# Substitutions in an antibody Fv directed at a Pseudomonas TonB-dependent receptor

The surface covered by the antibody consists of a helix, the loops on either side of it and a short helical turn, and it mixes charged side chains with hydrophobic ones. It belongs to a TonB-dependent receptor from Pseudomonas, of which the sequence below may be a single domain. All structures and outcomes described here are computed predictions, untested by experiment.

Target sequence: MACDLDSHRDYAIDAGLLSNTLLDIGRINGCVIVFEPGLIVDKRSKSVRGRLTGYEAARQALDASGFELSRTANGTLKLLPNYIKIRNAKAETGV

Starting Fv: VH: QVQLVQSGAEVKKPGSSVKVSCEASGVNINFEAFSWVRQAPGQGLEWMGGIIPVFGMTNYAQKFQGRVTITADGLTSTVYMELSRLRSEDTAVYFCARDPGSSRSSGRNRSIWGQGTMVTVSA VL: DIQMTQSPSSLSASVGDRVTITCRASQSIGESLNWYQQKPGKAPSLLIFSADRLRSGVPSRFSGSGSGTDFTLTISSLQPEDFATYYCQQRDSTPKTFGQGTKVEIK

Modelled complex:
Amino acid sequence: MACDLDSHRDYAIDAGLLSNTLLDIGRINGCVIVFEPGLIVDKRSKSVRGRLTGYEAARQALDASGFELSRTANGTLKLLPNYIKIRNAKAETGV
Amino acid sequence: QVQLVQSGAEVKKPGSSVKVSCEASGVNINFEAFSWVRQAPGQGLEWMGGIIPVFGMTNYAQKFQGRVTITADGLTSTVYMELSRLRSEDTAVYFCARDPGSSRSSGRNRSIWGQGTMVTVSA
Amino acid sequence: DIQMTQSPSSLSASVGDRVTITCRASQSIGESLNWYQQKPGKAPSLLIFSADRLRSGVPSRFSGSGSGTDFTLTISSLQPEDFATYYCQQRDSTPKTFGQGTKVEIK
């Protein structure tokens, strides 16, 4: 199955470990989501529910996490930290 | 058709190591998560650890931390579990299993288990 | 680590009986609970995932319920092939712990 992030599909993924959720989204769409493994260890995802594109599903999984998605030249997804959002979530700690 | 085929039974001496293989067919292991689960004779199931090959992520139960290593080889579509410093208490059947996904909408059976590998540790 | 406590540890029942097995988690796991059936000498087989979702091909006499910490597996009318050991497993966090098992024996 070739990577297809633009078709609408029905998602019903339970809340849980972000790594599992991203793995499921990648599987459903035939896509590899690329990220630095240490960034998402023990991170949690909200449930992903609805009729969504694969891109929208991944964005919903990452909501409020401080990460953002970009598309690679090959049409897959890459997960990048949004350092501005990550910094704002830690603002009260001075880091 | 997805199938997990494990390596054969082993008899080991205390203090040695064992490496059990789990060859996956009909699946791209990079899109899957795998667990190793053992069962001592007459006992229940014990989760040892897991791997998500595409992410290079492993996690181990604290009981096995420092003794267990789980690896994967995408070229041979094989997941491995190595347990070191074996003791008689490590005598068990060792299973590899493909973890089910988190999706509730799939009616497909994602949970698949290997046939198990008996490891006997005796002097 | 999240501990999973099954009750009872074993039971004896007759064909046609309604059987109820419970599983309690030491902290909330939402609905991230699976039920497995294991027959002697065989690998476990998934019956129910996400607390209440029957795996395709599993007979409708099996059902699951619960969320949070308390979960139930019910077999509405026990059949000869249902004499086995049943395990719950939480999948909310690692390590993905199993309950100790419930052996269902013929009376």

Numbering runs sequentially along each chain, not by an antibody scheme. Antibody residues are labelled heavy or light, and unlabelled residues are the target's. Each candidate is made from and compared with the baseline, the best design so far.

## Candidate 1

Heavy p.Ser103Ile/p.Arg104Asn/p.Ser105Leu is combined with light p.Ser50Tyr. In CDR-H3, heavy Ser103 has a backbone hydrogen bond to target Asp24, heavy Arg104 forms a salt bridge with Asp14, and heavy Ser105 grazes Asp10 and Ala12. Light Ser50 hydrogen-bonds to Asp14.

The candidate is predicted to bind far worse and is discarded. No reliable pose emerges, but replacing two partners of Asp14 at once may contribute.

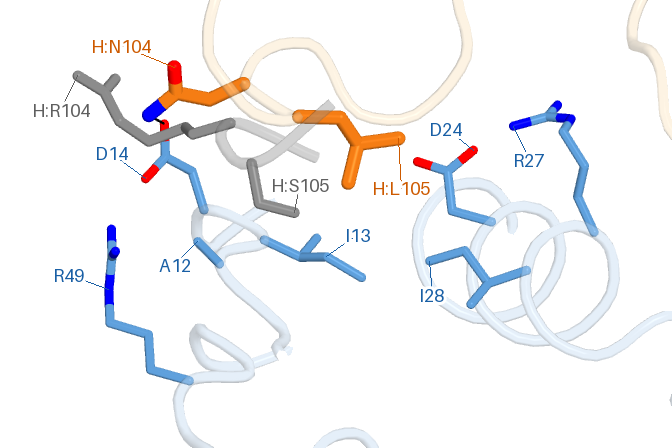
Heavy p.Arg104Asn/p.Ser105Leu near target Ala12, Asp14 and Asp24, with old side chains gray, new ones orange and target residues blue. Throughout, dashed lines are the polar contacts of just the one model drawn; the description keeps to bonds found in a majority of the models.

## Candidate 2

Heavy p.Ser102Asn/p.Ser103Tyr replaces two serines that hydrogen-bond to target Asp24, the first also pairing backbones with Asp14. Light p.Arg55Val alters a residue without steady contact.

Predicted affinity is essentially unchanged, so the baseline stays. Heavy Asn102 reaches Thr21, and heavy Tyr103 lies against Ala12, Ile13 and Ile28. Losing the serine's side-chain bond to Asp24 and heavy Arg110's packing on Arg27 may offset these gains.

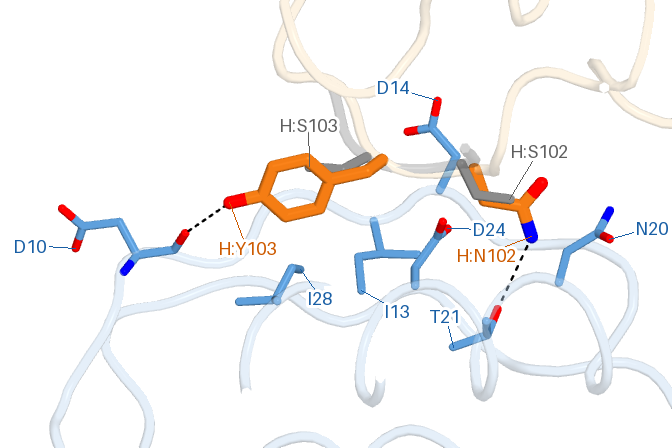
Heavy p.Ser102Asn/p.Ser103Tyr beside target Ile13, Thr21, Asp24 and Ile28.

## Candidate 3

Heavy p.Ile52Pro/p.Ser102Asp changes a CDR-H2 residue resting on target Leu23 and the serine between Asp14 and Asp24.

Predicted affinity is much lower, and the pair is dropped. The pose is uncertain, but a carboxylate between two aspartates would probably be repelled, and proline could distort CDR-H2.

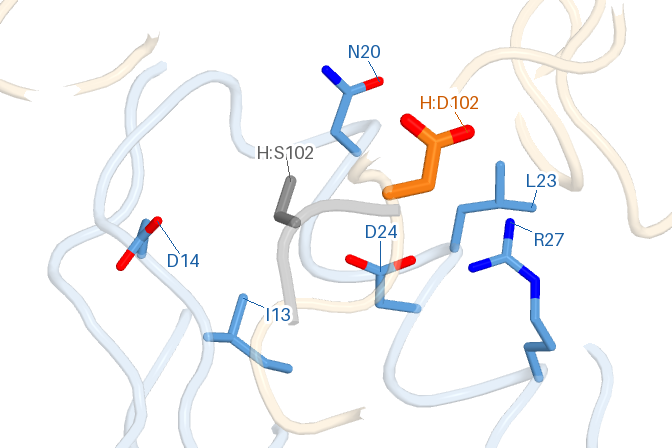
Heavy p.Ser102Asp, laid onto the baseline pose, near target Asp14 and Asp24.

## Candidate 4

Heavy p.Phe55Lys/p.Arg110Gln accompanies light p.Lys96Ser. Heavy Phe55 sits against target Ser19, Leu23 and Phe35, heavy Arg110 against the like-charged Arg27, and light Lys96 only brushes Asn20.

This candidate is predicted to bind more weakly and is set aside. It has no dependable pose, though putting a charge into a hydrophobic patch plausibly outweighs any relief of repulsion at Arg27.

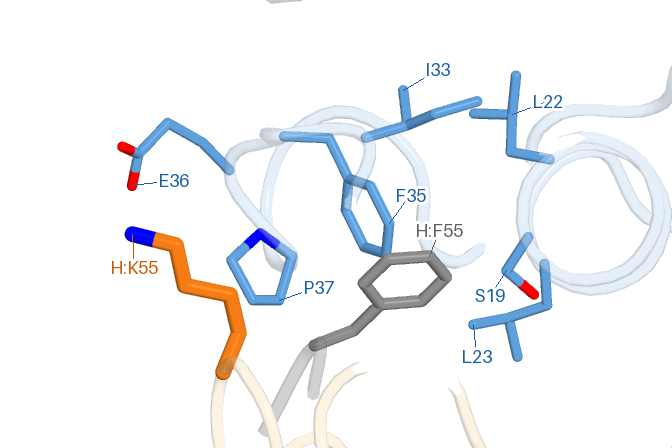
Heavy p.Phe55Lys near target Ser19, Leu23 and Phe35.

## Candidate 5

Heavy p.Ser102Glu/p.Ser105Pro replaces the serine bonded to target Asp14 and Asp24 and the one skimming Asp10 and Ala12.

The baseline remains, as the candidate is predicted to bind far more weakly, without a trustworthy pose. Both acids tried at heavy 102 accompany large losses, consistent with repulsion, although each comes with a proline that could also be responsible.

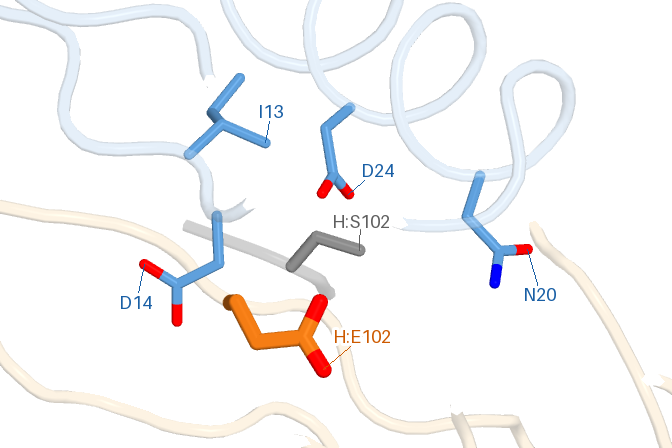
Heavy p.Ser102Glu near target Asp14 and Asp24.

## Candidate 6

Heavy p.Ser102Asn/p.Ser106Pro is joined by light p.Asp92Tyr. Heavy Ser102 bonds to target Asp14 and Asp24, heavy Ser106 has no steady contact, and light Asp92 in CDR-L3 forms a salt bridge with Arg44.

Predicted affinity is higher, and all three substitutions enter the baseline. Heavy Asn102 keeps the backbone bonds and adds hydrogen bonds to Thr21 and the Leu17 backbone. Light Tyr92 packs against Arg44 and hydrogen-bonds to it, while heavy Pro106 may stiffen its loop without touching the target. A neutral amide seems to suit this acidic site, but it gave no net gain in candidate 2, so credit stays with the set.

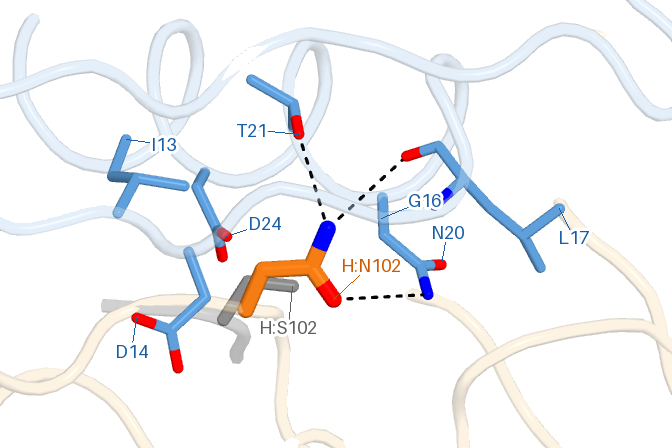
Heavy p.Ser102Asn among target Asp14, Leu17, Thr21 and Asp24.

## Candidate 7

Heavy p.Phe31Thr/p.Ile52Val/p.Asn102Ser and light p.Tyr92Asp shrink two hydrophobic residues and restore two starting ones. Heavy Phe31 in CDR-H1 covers target Gly30, Cys31 and Val32, and heavy Ile52 touches Leu23. Heavy Asn102 and light Tyr92 hold the bonds just described.

The result is predicted to bind much worse and is not kept. No pose is credible; reduced hydrophobic coverage may compound the cost of the reversions.

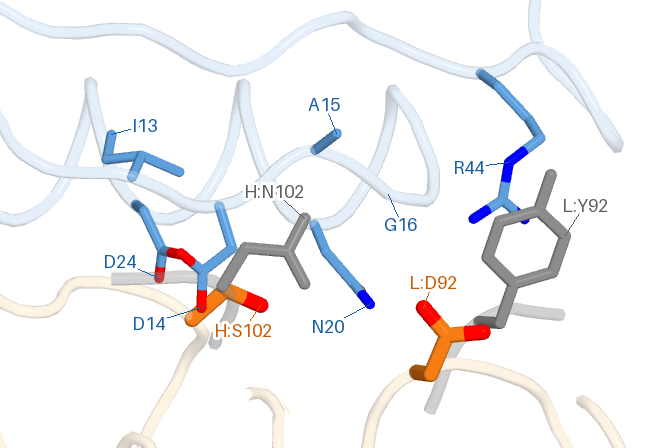
Heavy p.Asn102Ser and light p.Tyr92Asp with target Asp14, Asp24 and Arg44.

## Candidate 8

Heavy p.Gly101Ser/p.Ser103Trp alters a glycine that scarcely meets target Asp24 and a serine that bonds to it through the backbone.

The pair is predicted to bind more tightly and becomes the baseline. Heavy Trp103 spreads over Tyr11, Ala12, Ile13, Asp24 and Ile28, whereas heavy Ser101 remains marginal. The indole probably buries nonpolar surface that serine cannot reach, although the two substitutions are not tested separately.

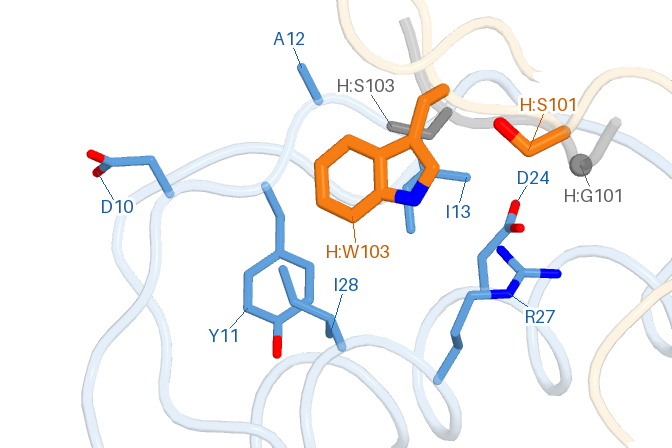
Heavy p.Gly101Ser/p.Ser103Trp near target Tyr11, Ile13, Asp24 and Ile28.

## Candidate 9

In heavy p.Phe31Asp/p.Ile52Val/p.Ser101Arg, the phenylalanine being replaced rests on target Val32, the isoleucine on Ser19 and Leu23, and the serine lightly on Asp24 and Arg27.

Predicted affinity is far lower, leaving the baseline in place. Contacts cannot be assigned reliably. As in candidate 7, the ring at heavy 31 is lost and heavy 52 is shortened, suggesting that at least one matters; the new arginine could also repel Arg27.

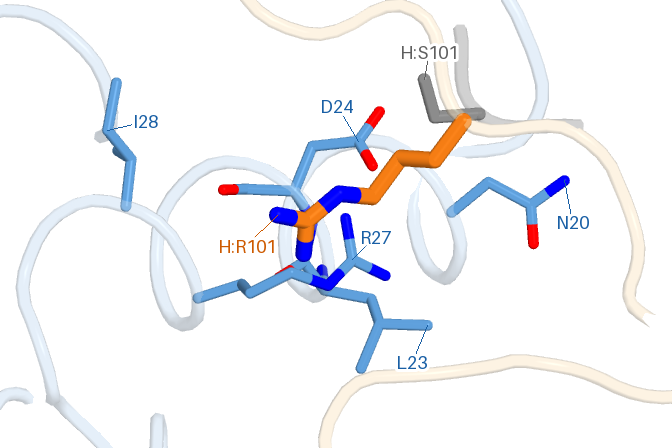
Heavy p.Ser101Arg, laid onto the baseline pose, near target Asp24 and Arg27.

## Candidate 10

Heavy p.Ala33Thr and light p.Pro95Arg change an alanine in slight contact with target Leu23 and a proline with no steady contact.

This candidate is predicted to bind better, and both substitutions carry forward. Heavy Thr33 only grazes Asn20 and Leu23, and light Arg95 stays off the target, so their contacts do not explain the gain. Neighbouring light Thr94 now packs against Leu17 and Asp42, perhaps because removing the proline lets CDR-L3 shift.

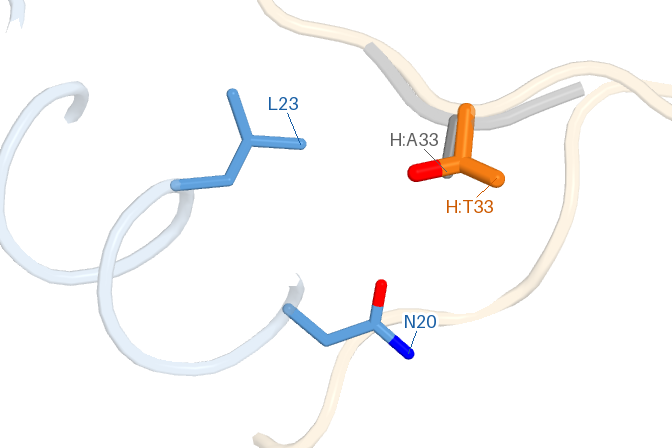
Heavy p.Ala33Thr beside target Asn20 and Leu23.

## Candidate 11

Heavy p.Val54Thr/p.Arg104Gln replaces a valine touching target Val32 and an arginine that lies along Ala12 and Asp14, close to Arg49.

Predicted affinity barely moves, and the baseline is retained. Heavy Thr54 largely lets go of Val32. Heavy Gln104 preserves the backbone bond to Ala12 and the packing on Asp14 without placing a charge near Arg49, which suggests that a positive charge is dispensable here.

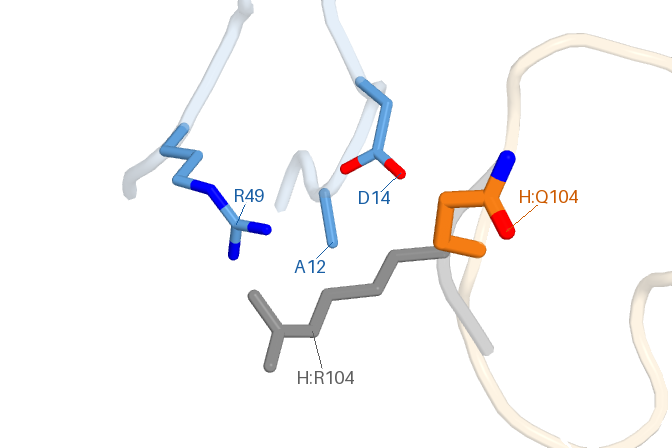
Heavy p.Arg104Gln with target Ala12, Asp14 and Arg49.

## Candidate 12

Heavy p.Phe55Tyr comes with light p.Gly30Glu/p.Ser32Asn/p.Thr94Ser. Heavy Phe55 contacts target Leu22, Leu23 and Phe35. Light Gly30 has no steady contact, light Ser32 brushes Arg44, and light Thr94 touches Leu17 and hydrogen-bonds to Asp42.

Together they are predicted to bind more tightly, and they form the new baseline. Heavy Tyr55 lies on Val32, Ile33 and Phe35 and hydrogen-bonds to the Ile33 backbone. Light Ser94 keeps the Asp42 bonds, while light Glu30 and Asn32 just reach Arg44, where the acid may add electrostatic attraction. No single substitution can be credited.

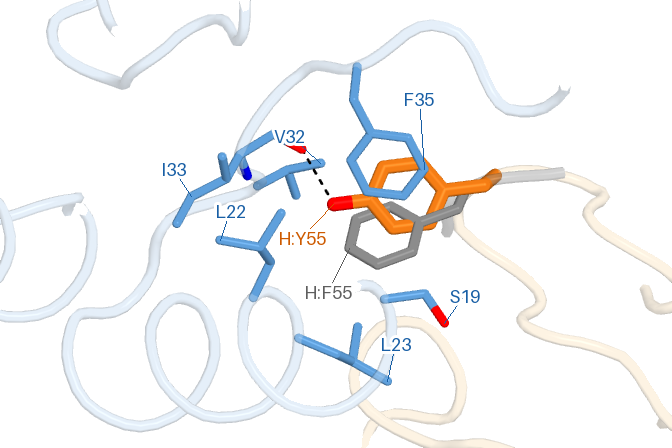
Heavy p.Phe55Tyr among target Leu23, Val32, Ile33 and Phe35.

## Candidate 13

Heavy p.Tyr55Phe removes the hydroxyl from the ring bonded to the target Ile33 backbone, and light p.Arg55Val again changes a residue with no steady contact.

The candidate is predicted to bind about as well and is not adopted. Heavy Phe55 returns to Leu22, Leu23 and Phe35. Either ring appears adequate, so the tyrosine's hydrogen bond is unlikely to explain the previous gain by itself.

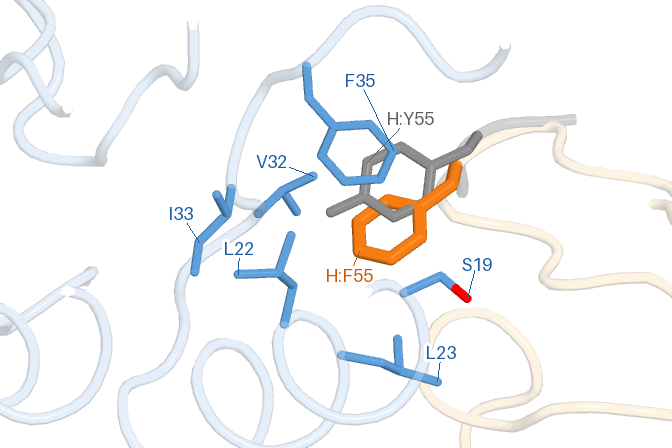
Heavy p.Tyr55Phe with target Leu22, Leu23, Ile33 and Phe35.

## Candidate 14

Heavy p.Tyr55Phe, at the ring on target Val32, Ile33 and Phe35, is now paired with light p.Arg91Ser, at a residue bordering Leu17 and Asn20.

Here predicted affinity is lower, so the baseline holds. Heavy Phe55 rests on Leu23 and Phe35, and light Ser91 just reaches Leu17. Because the same reversion was tolerated in candidate 13, losing light Arg91 is the likelier cause, though its sparse contacts do not show why.

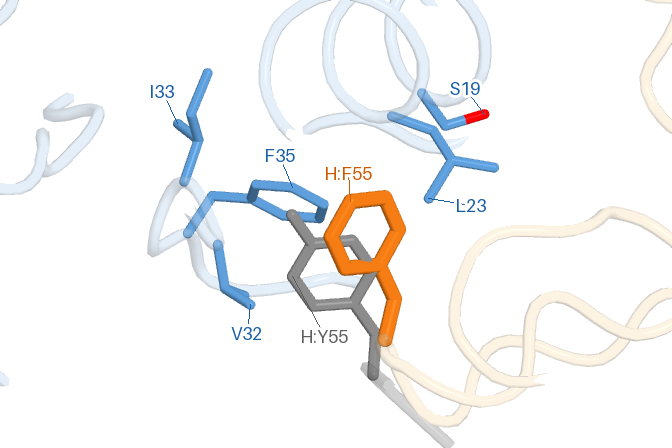
Heavy p.Tyr55Phe near target Leu23, Val32 and Phe35.

## Candidate 15

Heavy p.Trp103Tyr exchanges the indole covering target Tyr11, Ile13, Asp24 and Ile28, while light p.Asp52Ser alters a residue lacking steady contact.

No clear change in affinity is predicted, and neither is carried forward. Heavy Tyr103 retains Ile13 and Ile28, and light Arg53 gains a salt bridge with Asp14. Covering the two isoleucines may be the ring's main contribution.

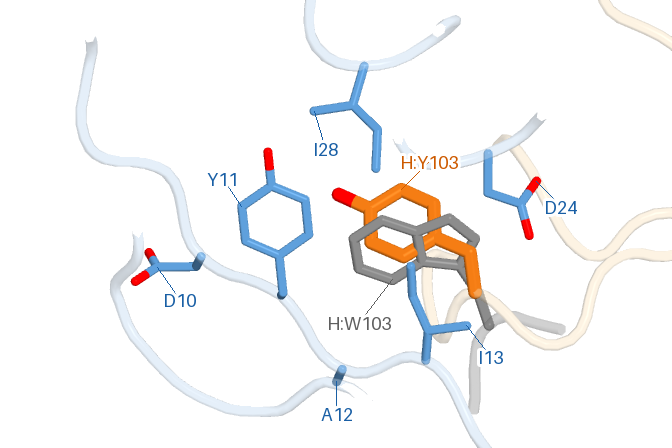
Heavy p.Trp103Tyr over target Tyr11, Ile13 and Ile28.

## Candidate 16

Heavy p.Ile52Glu/p.Arg104Lys replaces the isoleucine on target Leu23 and the arginine that bonds to Ala12 and Asp14.

The pair is predicted to bind worse and is rejected. Heavy Lys104 keeps both bonds but presses against Arg49. Heavy Glu52 still touches Leu23 and hydrogen-bonds to Ser19 and Asn20, which may not repay the cost of burying its charge. Either substitution could contribute.

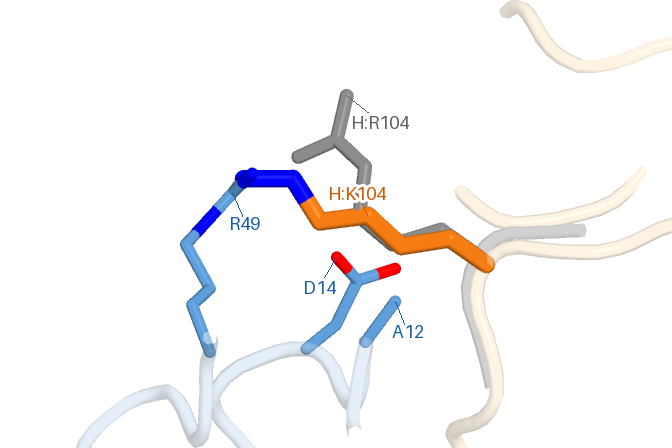
Heavy p.Arg104Lys with target Ala12, Asp14 and Arg49.

## The resulting design and what the predictions favor

Candidate 12 is the best design overall. It is predicted to bind far more tightly than the starting Fv, with a confidently modelled interface. It carries heavy p.Ala33Thr/p.Phe55Tyr/p.Gly101Ser/p.Ser102Asn/p.Ser103Trp/p.Ser106Pro and light p.Gly30Glu/p.Ser32Asn/p.Asp92Tyr/p.Thr94Ser/p.Pro95Arg.

Final Fv: VH: QVQLVQSGAEVKKPGSSVKVSCEASGVNINFETFSWVRQAPGQGLEWMGGIIPVYGMTNYAQKFQGRVTITADGLTSTVYMELSRLRSEDTAVYFCARDPSNWRSPGRNRSIWGQGTMVTVSA VL: DIQMTQSPSSLSASVGDRVTITCRASQSIEENLNWYQQKPGKAPSLLIFSADRLRSGVPSRFSGSGSGTDFTLTISSLQPEDFATYYCQQRYSSRKTFGQGTKVEIK

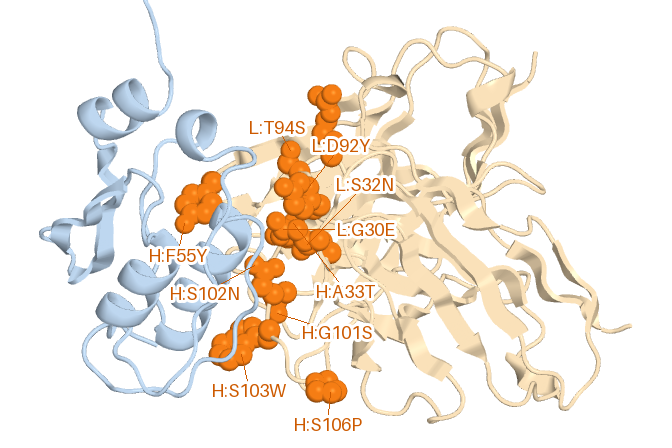
The final complex, with the target pale blue, the Fv pale orange and side chains that differ from the start as orange spheres.

The predictions favor hydrophobic coverage on both sides of the target helix: phenylalanine at heavy 31 over Gly26 to Val32, isoleucine at heavy 52 on Leu23, phenylalanine or tyrosine at heavy 55 against Phe35, and tryptophan or tyrosine at heavy 103 over Ile13 and Ile28.

The polar contacts appear to suit a neutral asparagine at heavy 102, among Asp14, Thr21 and Asp24, and arginine or glutamine at heavy 104, whose backbone pairs with Ala12. In the light chain, the favored design has Ser50 at Asp14, Tyr92 against Arg44 and a small hydroxyl side chain at position 94 for Asp42.

Although these substitutions are never tested alone, the predictions argue against acids at heavy 102, charged or smaller residues at heavy 31, 52 and 55, replacing both heavy Arg104 and light Ser50 at once, and shortening light Arg91.